The starting design is a 74-residue minibinder whose second and third helices lie against a tetratricopeptide repeat protein from Anaerolineae.

Starting binder: SIAEDRLAKSRVDQIEAKLVRLAKAKKAGDGDEFDAVAIEIVGVHRKVRKQLPHNRAVNREVDKLIDRMLDIIV

Target: MITEAMLGPDHPHTATSLNKLAILCYYESDYKSAAELMRRALSIYEAVLGADHPDSRSSRESLRVIVAKLEAGTADS

This is the structural model for those sequences.
């Protein structure tokens, strides 16, 4: 069983920290970093809490919004 | 300097007032106001980093306020 210290990257608190940082990046218009961080957060939320958990659903919707911004920026020049 | 201290306090006060607005917008379900206020907070944060980059006290205080913003959002 993984201890709290060894669960750093995959622990639910790590997912919350990644989620927060992704949102900060989003409002700074750094959509690439935001998407990378939110994807990691979502993966942890889903694995630990399940796909239907409110945090998993919220993170997934946030990721959709972030990816839409990122793809709109990278698709256009 | 006194001018630097007044600017630092002004920036902290601006963010604190905007955090109140952010929380109100979330409670009201006003997504447009919420996003507008969040953008304003990040804007003030950016101004602090530009105008007061070496003021450790204000940057530490603003970092705490940004974390509070993120707690409201998340």
């Amino acid at each position: 069983m993984i201890t709290e210290a060894m669960l750093g990257p995959d622990h639910p608190h790590t997912a919350t920290s990644l989620n927060k940082l992704a949102i900060l990046c989003y409002y700074e218009s750094d959509y690439k970093s935001a998407a990378e961080l939110m994807r990691r957060a979502l993966s942890i939320y889903e694995a630990v809490l399940g796909a239907d958990h409110p945090d998993s659903r919220s993170s997934r919707e946030s990721l959709r919004v972030i990816v839409a911004k990122l793809e709109a920026g990278t698709a256009d020049s | 300097s006194i001018a630097e201290d007044r600017l630092a306090k002004s920036r902290v006060d601006q963010i604190e007032a905007k955090l109140v607005r952010l929380a109100k917008a979330k409670k009201a379900g006003d997504g447009d106001e919420f996003d507008a206020v969040a953008i304003e907070i990040v804007g003030v944060h950016r101004k602090v980093r530009k105008q007061l980059p070496h003021n450790r006290a204000v940057n530490r205080e603003v970092d705490k306020l940004i974390d509070r913003m993120l707690d409201i959002i998340v």

From binder helix 2, Asp35 hydrogen-bonds to target Tyr27, while Ala38, Ile39 and Val42 gather around that ring, Val42 also reaching target Glu28. From helix 3, Ile66, Leu70 and Ile73 together cover target Lys20, Ile23, Leu24 and Tyr27. Binder Asp67 and Asp71 form salt bridges with target Lys20, which the binder's terminal Val74 also touches. All structures and outcomes here come from computation, and none has been checked by experiment.

## Candidate 1

What happens when H45R in helix 2 is combined with I73F in helix 3?

Prediction: The candidate is far superior by the score. Binder His45 only grazes target Glu28, whereas the longer, positive Arg45 forms a salt bridge with it and rests against target Leu24. Binder Phe73 meets target Ile23 and Tyr27 as isoleucine does, but with a broader face, and binder Val74 gains target Thr16 and Asn19. Either edit could drive the gain; both enter the parent sequence, the best design so far.

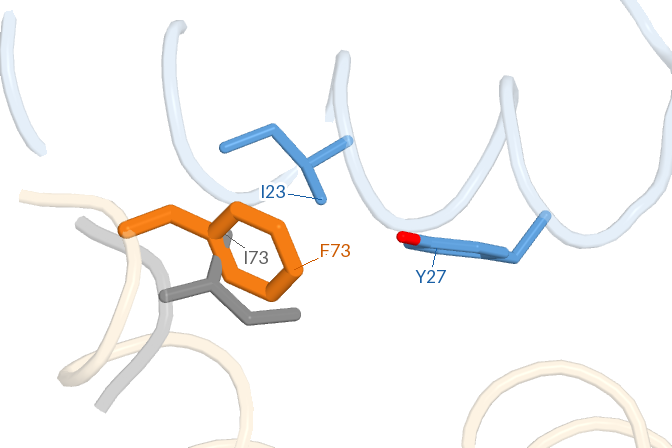
I73F beside target Ile23 and Tyr27, with the old side chain gray, the new one orange and target residues blue. The close-ups each come from a single predicted structure, whose polar contacts are dashed; the text follows the consensus of the predictions, so the two can differ.

## Candidate 2

How does the binder fare with D35V and the reversal F73I?

Prediction: The effect is strongly negative. Valine cannot make binder Asp35's hydrogen bond to target Tyr27, and isoleucine offers target Ile23 and Tyr27 less surface than phenylalanine. Both losses may matter, but the candidate cannot be placed reliably, so its contacts are unknown.

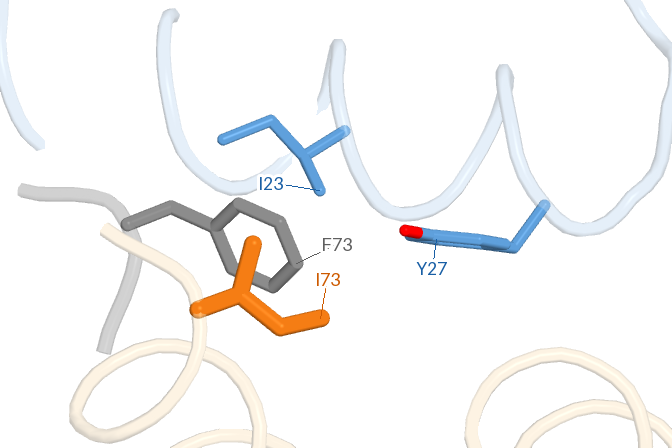
F73I near target Ile23 and Tyr27, with the variant overlaid on the earlier pose.

## Candidate 3

What does removing a methyl group through A38G do?

Prediction: By the score, the result is far inferior. Binder Ala38 sits against target Tyr27; with glycine, no dependable arrangement emerges. Losing that contact, loosening helix 2, or both could explain it.

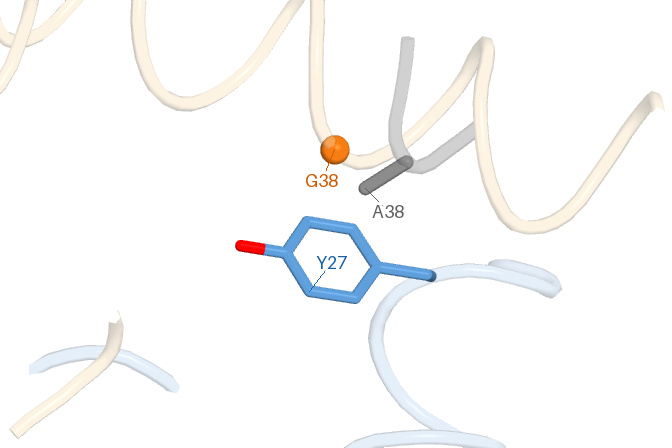
A38G next to target Tyr27.

## Candidate 4

What follows from pairing D67K with F73I?

Prediction: A large negative effect follows. Binder Asp67's attraction to target Lys20 gives way to like charges, and the binder ring against target Ile23 and Tyr27 disappears. The modelled placement is uncertain, and neither edit can be singled out.

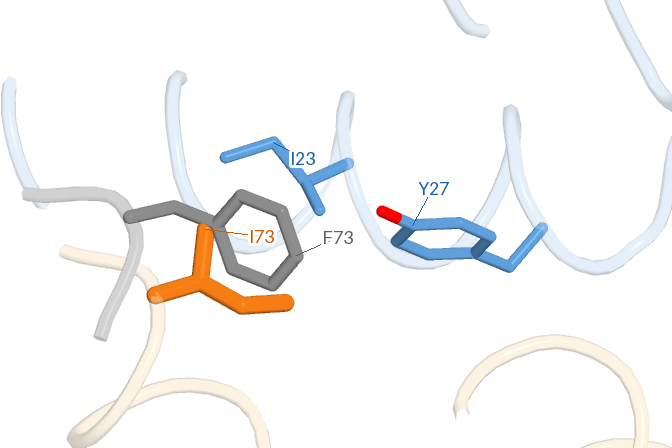
F73I beside target Ile23 and Tyr27.

## Candidate 5

How does helix 2 respond to I39F?

Prediction: The effect is positive, and I39F joins the parent sequence. Both the old and new side chains touch target Tyr27. An aromatic ring may fit that tyrosine more fully than a branched chain does.

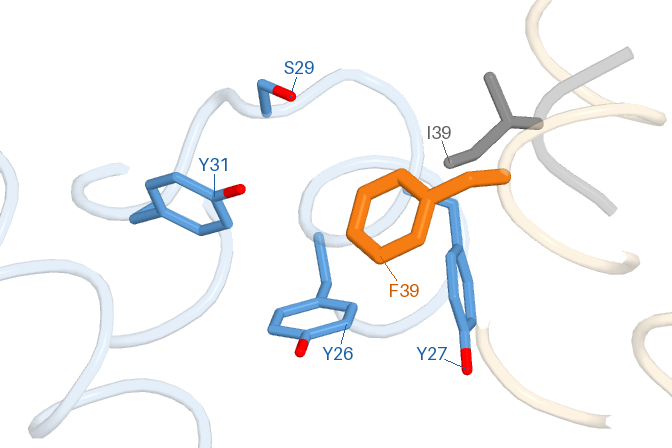
I39F among target Tyr26, Tyr27, Ser29 and Tyr31.

## Candidate 6

What comes of the neighboring edits F34K and D35L?

Prediction: This pair is far inferior by the score. Binder Phe34 brushes target Tyr27, while Lys34 finds no lasting partner. Binder Asp35's hydrogen bond to that tyrosine is lost, and Leu35 instead meets target Lys20 in a different binding arrangement. The hydrogen bond may help orient the binder, though the edits are not separated here.

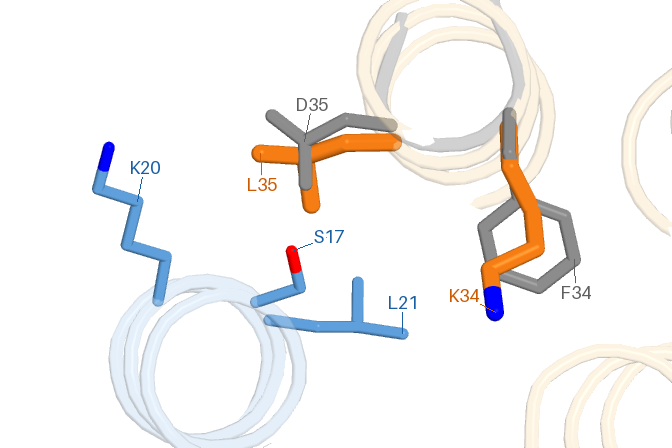
D35L and F34K with target Ser17, Lys20 and Leu21, the old binder overlaid on the new pose.

## Candidate 7

What does F34V do on its own?

Prediction: The candidate is superior by the score, so F34V is carried forward. Binder Val34 makes no persistent target contact, giving up phenylalanine's faint touch on target Tyr27. The contacts do not explain the gain.

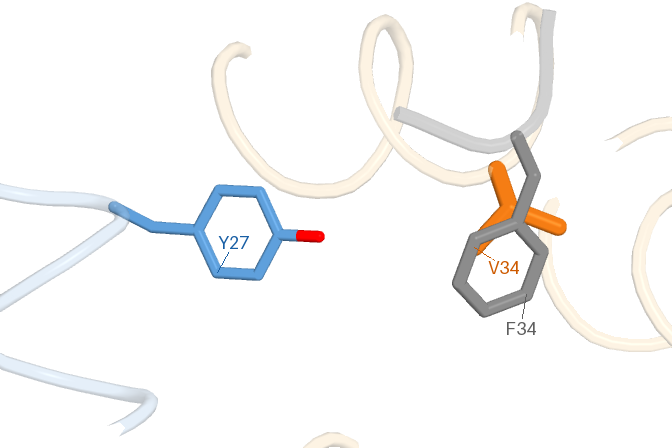
F34V near target Tyr27.

## Candidate 8

How do the chemically conservative edits R45K and F73W compare with the parent sequence?

Prediction: Their joint effect is strongly negative. Lysine has less reach than binder Arg45 toward target Glu28, and tryptophan may be too bulky for binder Phe73's place against target Ile23 and Tyr27. Without a trustworthy complex, both explanations remain tentative.

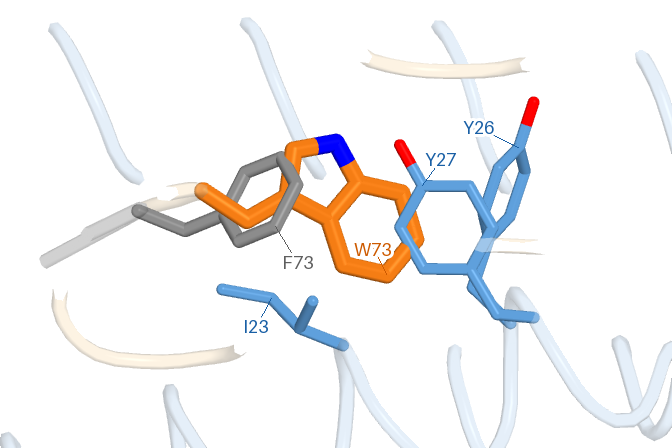
F73W near target Ile23, Tyr26 and Tyr27, with the variant overlaid on the earlier pose.

## Candidate 9

What happens with A36E and D67A together?

Prediction: The effect is about neutral, and neither edit is kept. Binder position 36 has no stable target contact either way, while Ala67 gives up the salt bridge to target Lys20. That bridge seems dispensable, perhaps because binder Asp71 pairs with the same lysine, although compensation by A36E is possible.

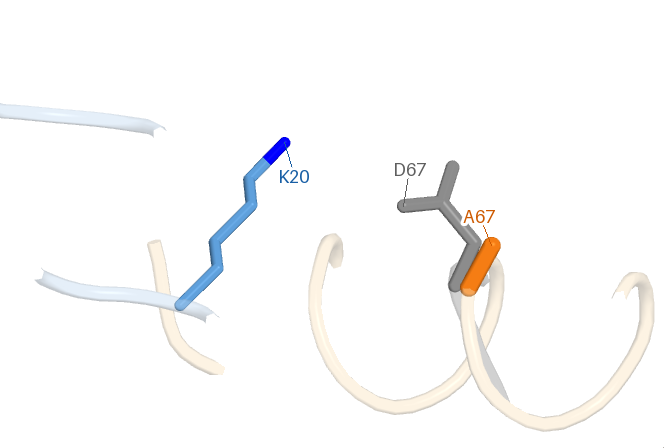
D67A beside target Lys20.

## Candidate 10

What does exchanging charge for a hydrophobic side chain, R45I, do?

Prediction: It leaves the design inferior by the score. Binder Ile45 loses arginine's salt bridge to target Glu28 and holds no contact of its own. Binder Arg46 gains a hydrogen bond to that glutamate's backbone, while binder Asp67 loses its bridge to target Lys20. The new bond apparently cannot replace what Arg45 supplies.

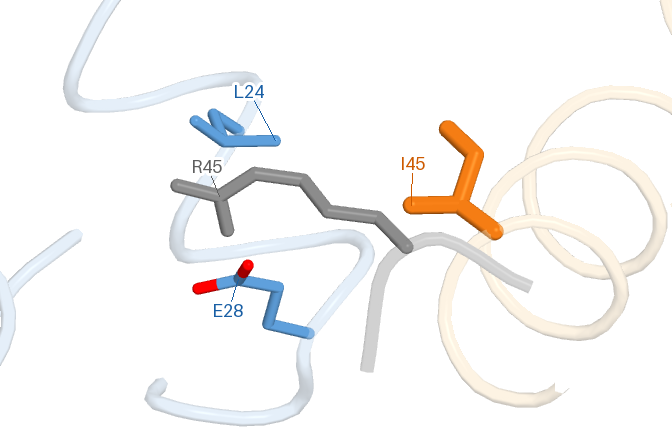
R45I with target Leu24 and Glu28.

## Candidate 11

How does V20D in helix 1 affect the design?

Prediction: It is roughly level with the parent sequence, which stays. Neither valine nor aspartate at binder position 20 engages the target steadily, which probably explains the indifference.

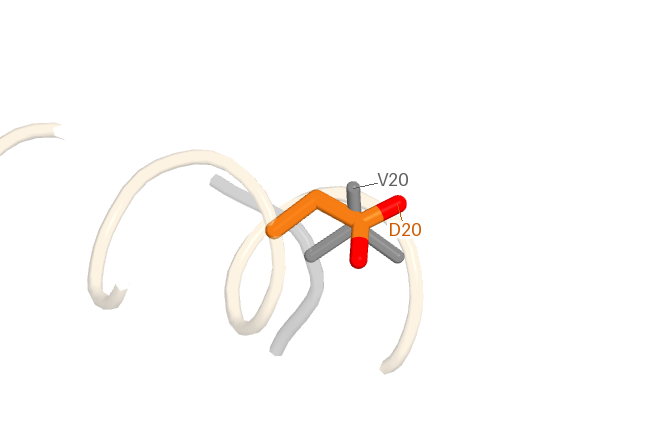
V20D, with no target residue close enough to draw.

## Candidate 12

What about a positive charge in helix 1, through A17K?

Prediction: The score is essentially unchanged, and the edit is dropped. Binder Ala17 has no regular partner on the target, and the longer lysine finds none either.

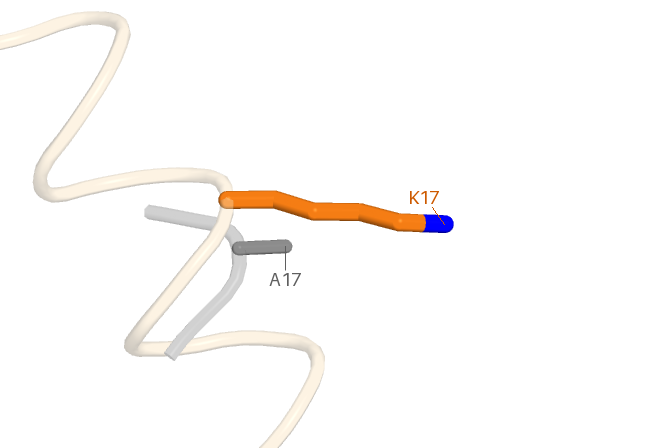
A17K, with no target residue within drawing range.

## Candidate 13

What results when D32E accompanies V20D?

Prediction: The effect is again about neutral, leaving the parent sequence in place. Binder positions 20 and 32 lack sustained target contacts before and after, and D32E preserves the charge.

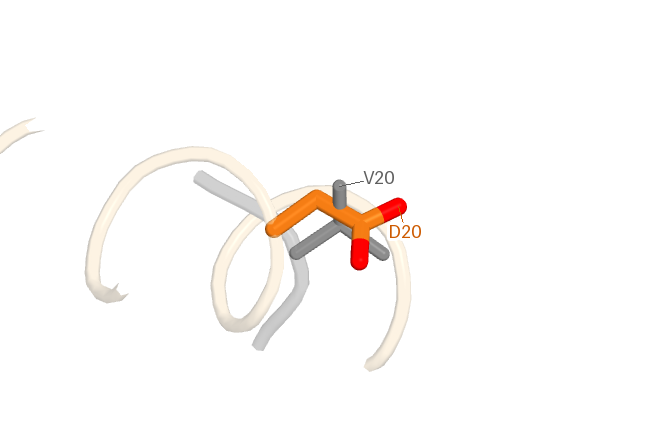
V20D, without any target residue near enough to show.

## Candidate 14

What does a longer, polar side chain bring in A38Q?

Prediction: The effect is large and negative. Binder Ala38 nestles against target Tyr27, but the glutamine variant has no convincing placement. Since glycine also fares badly, this spot seems to need a small side chain that supports the helix.

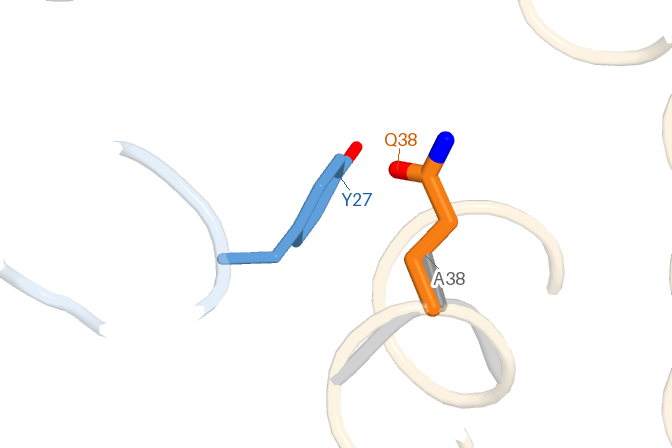
A38Q at target Tyr27, with the variant overlaid on the earlier pose.

## Candidate 15

How does D35V fare alone?

Prediction: It is far inferior by the score. Binder Asp35 both touches and hydrogen-bonds to target Tyr27; with valine, the binder's position becomes uncertain. This isolates position 35 and suggests that its polar contact matters, consistent with the earlier valine and leucine candidates.

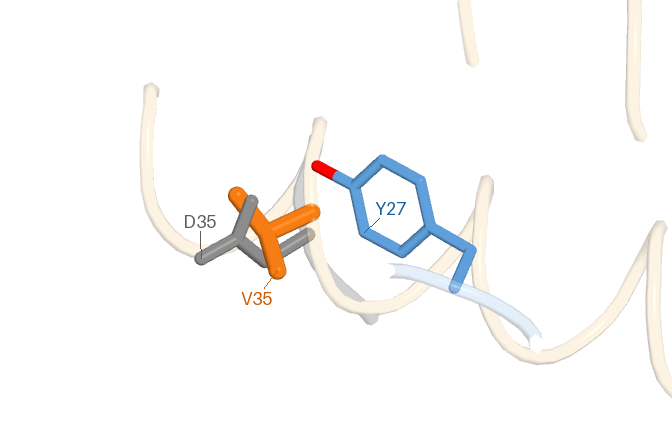
D35V at target Tyr27, with the variant superimposed on the earlier pose.

## Candidate 16

What does the extra carbon of V42L change?

Prediction: The effect is negative. Binder Leu42 meets target Leu24, Tyr27 and Glu28 just as valine does, so the contacts alone give no explanation. Leucine may crowd a space that valine already fills.

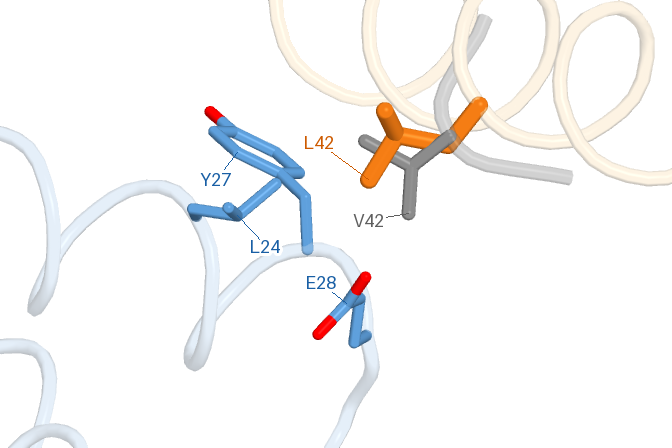
V42L among target Leu24, Tyr27 and Glu28.

## Candidate 17

What happens when L70P places proline in helix 3?

Prediction: The score marks this candidate as far inferior. Binder Leu70 spans target Lys20, Ile23 and Leu24, whereas the proline variant settles into no credible complex. Proline removes hydrophobic surface and a backbone hydrogen-bond donor, probably harming both the packing and the helix.

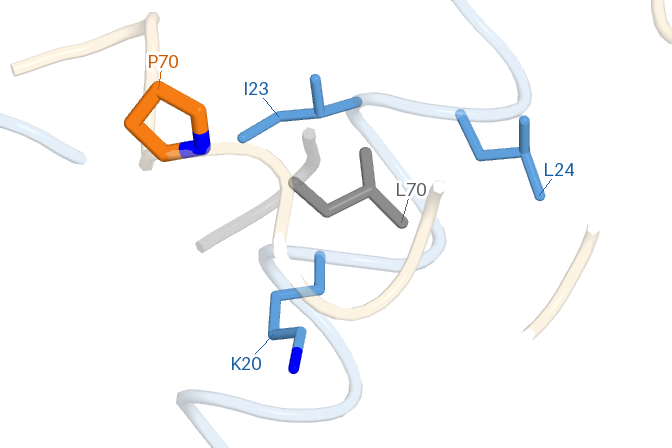
L70P near target Lys20, Ile23 and Leu24, with the variant overlaid on the earlier pose.

## The design and its target

The best design is candidate 7, carrying F34V, I39F, H45R and I73F. It is far superior to the start by the score, and its interface is predicted with confidence.

Final binder: SIAEDRLAKSRVDQIEAKLVRLAKAKKAGDGDEVDAVAFEIVGVRRKVRKQLPHNRAVNREVDKLIDRMLDIFV

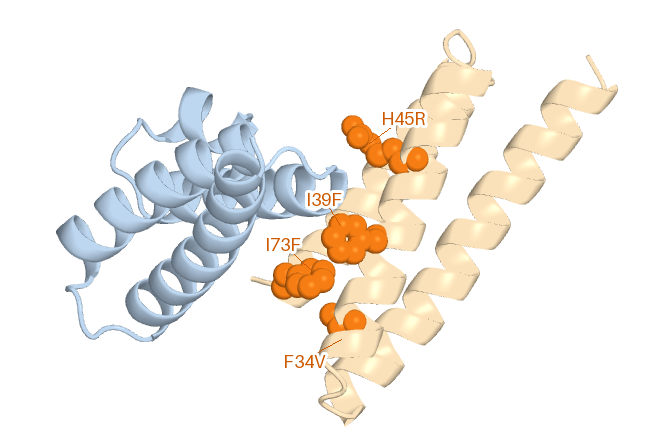
The whole final complex, with the target pale blue, the binder pale orange and side chains that differ from the start as orange spheres.

The predictions favor a binder that surrounds target Tyr27 with a hydrogen-bonding Asp35, a small Ala38, an aromatic Phe39 and a compact Val42. Binder Phe39 also reaches target Tyr26 in the final model. They favor binder Arg45 opposite target Glu28, and hydrophobic Leu70 and Phe73 over the patch around target Ile23, although position 73 is never edited alone. Binder Val34 is preferred to phenylalanine for reasons that remain unclear.

Binder Asp67 and Asp71 pair with target Lys20, but the former appears optional and the latter is untested. The edits tried at binder positions 17, 20 and 32 make little difference. The predictions argue against hydrophobic replacements for binder Asp35 or Arg45, shrinking or enlarging Ala38, extra bulk at Val42, and proline in place of Leu70.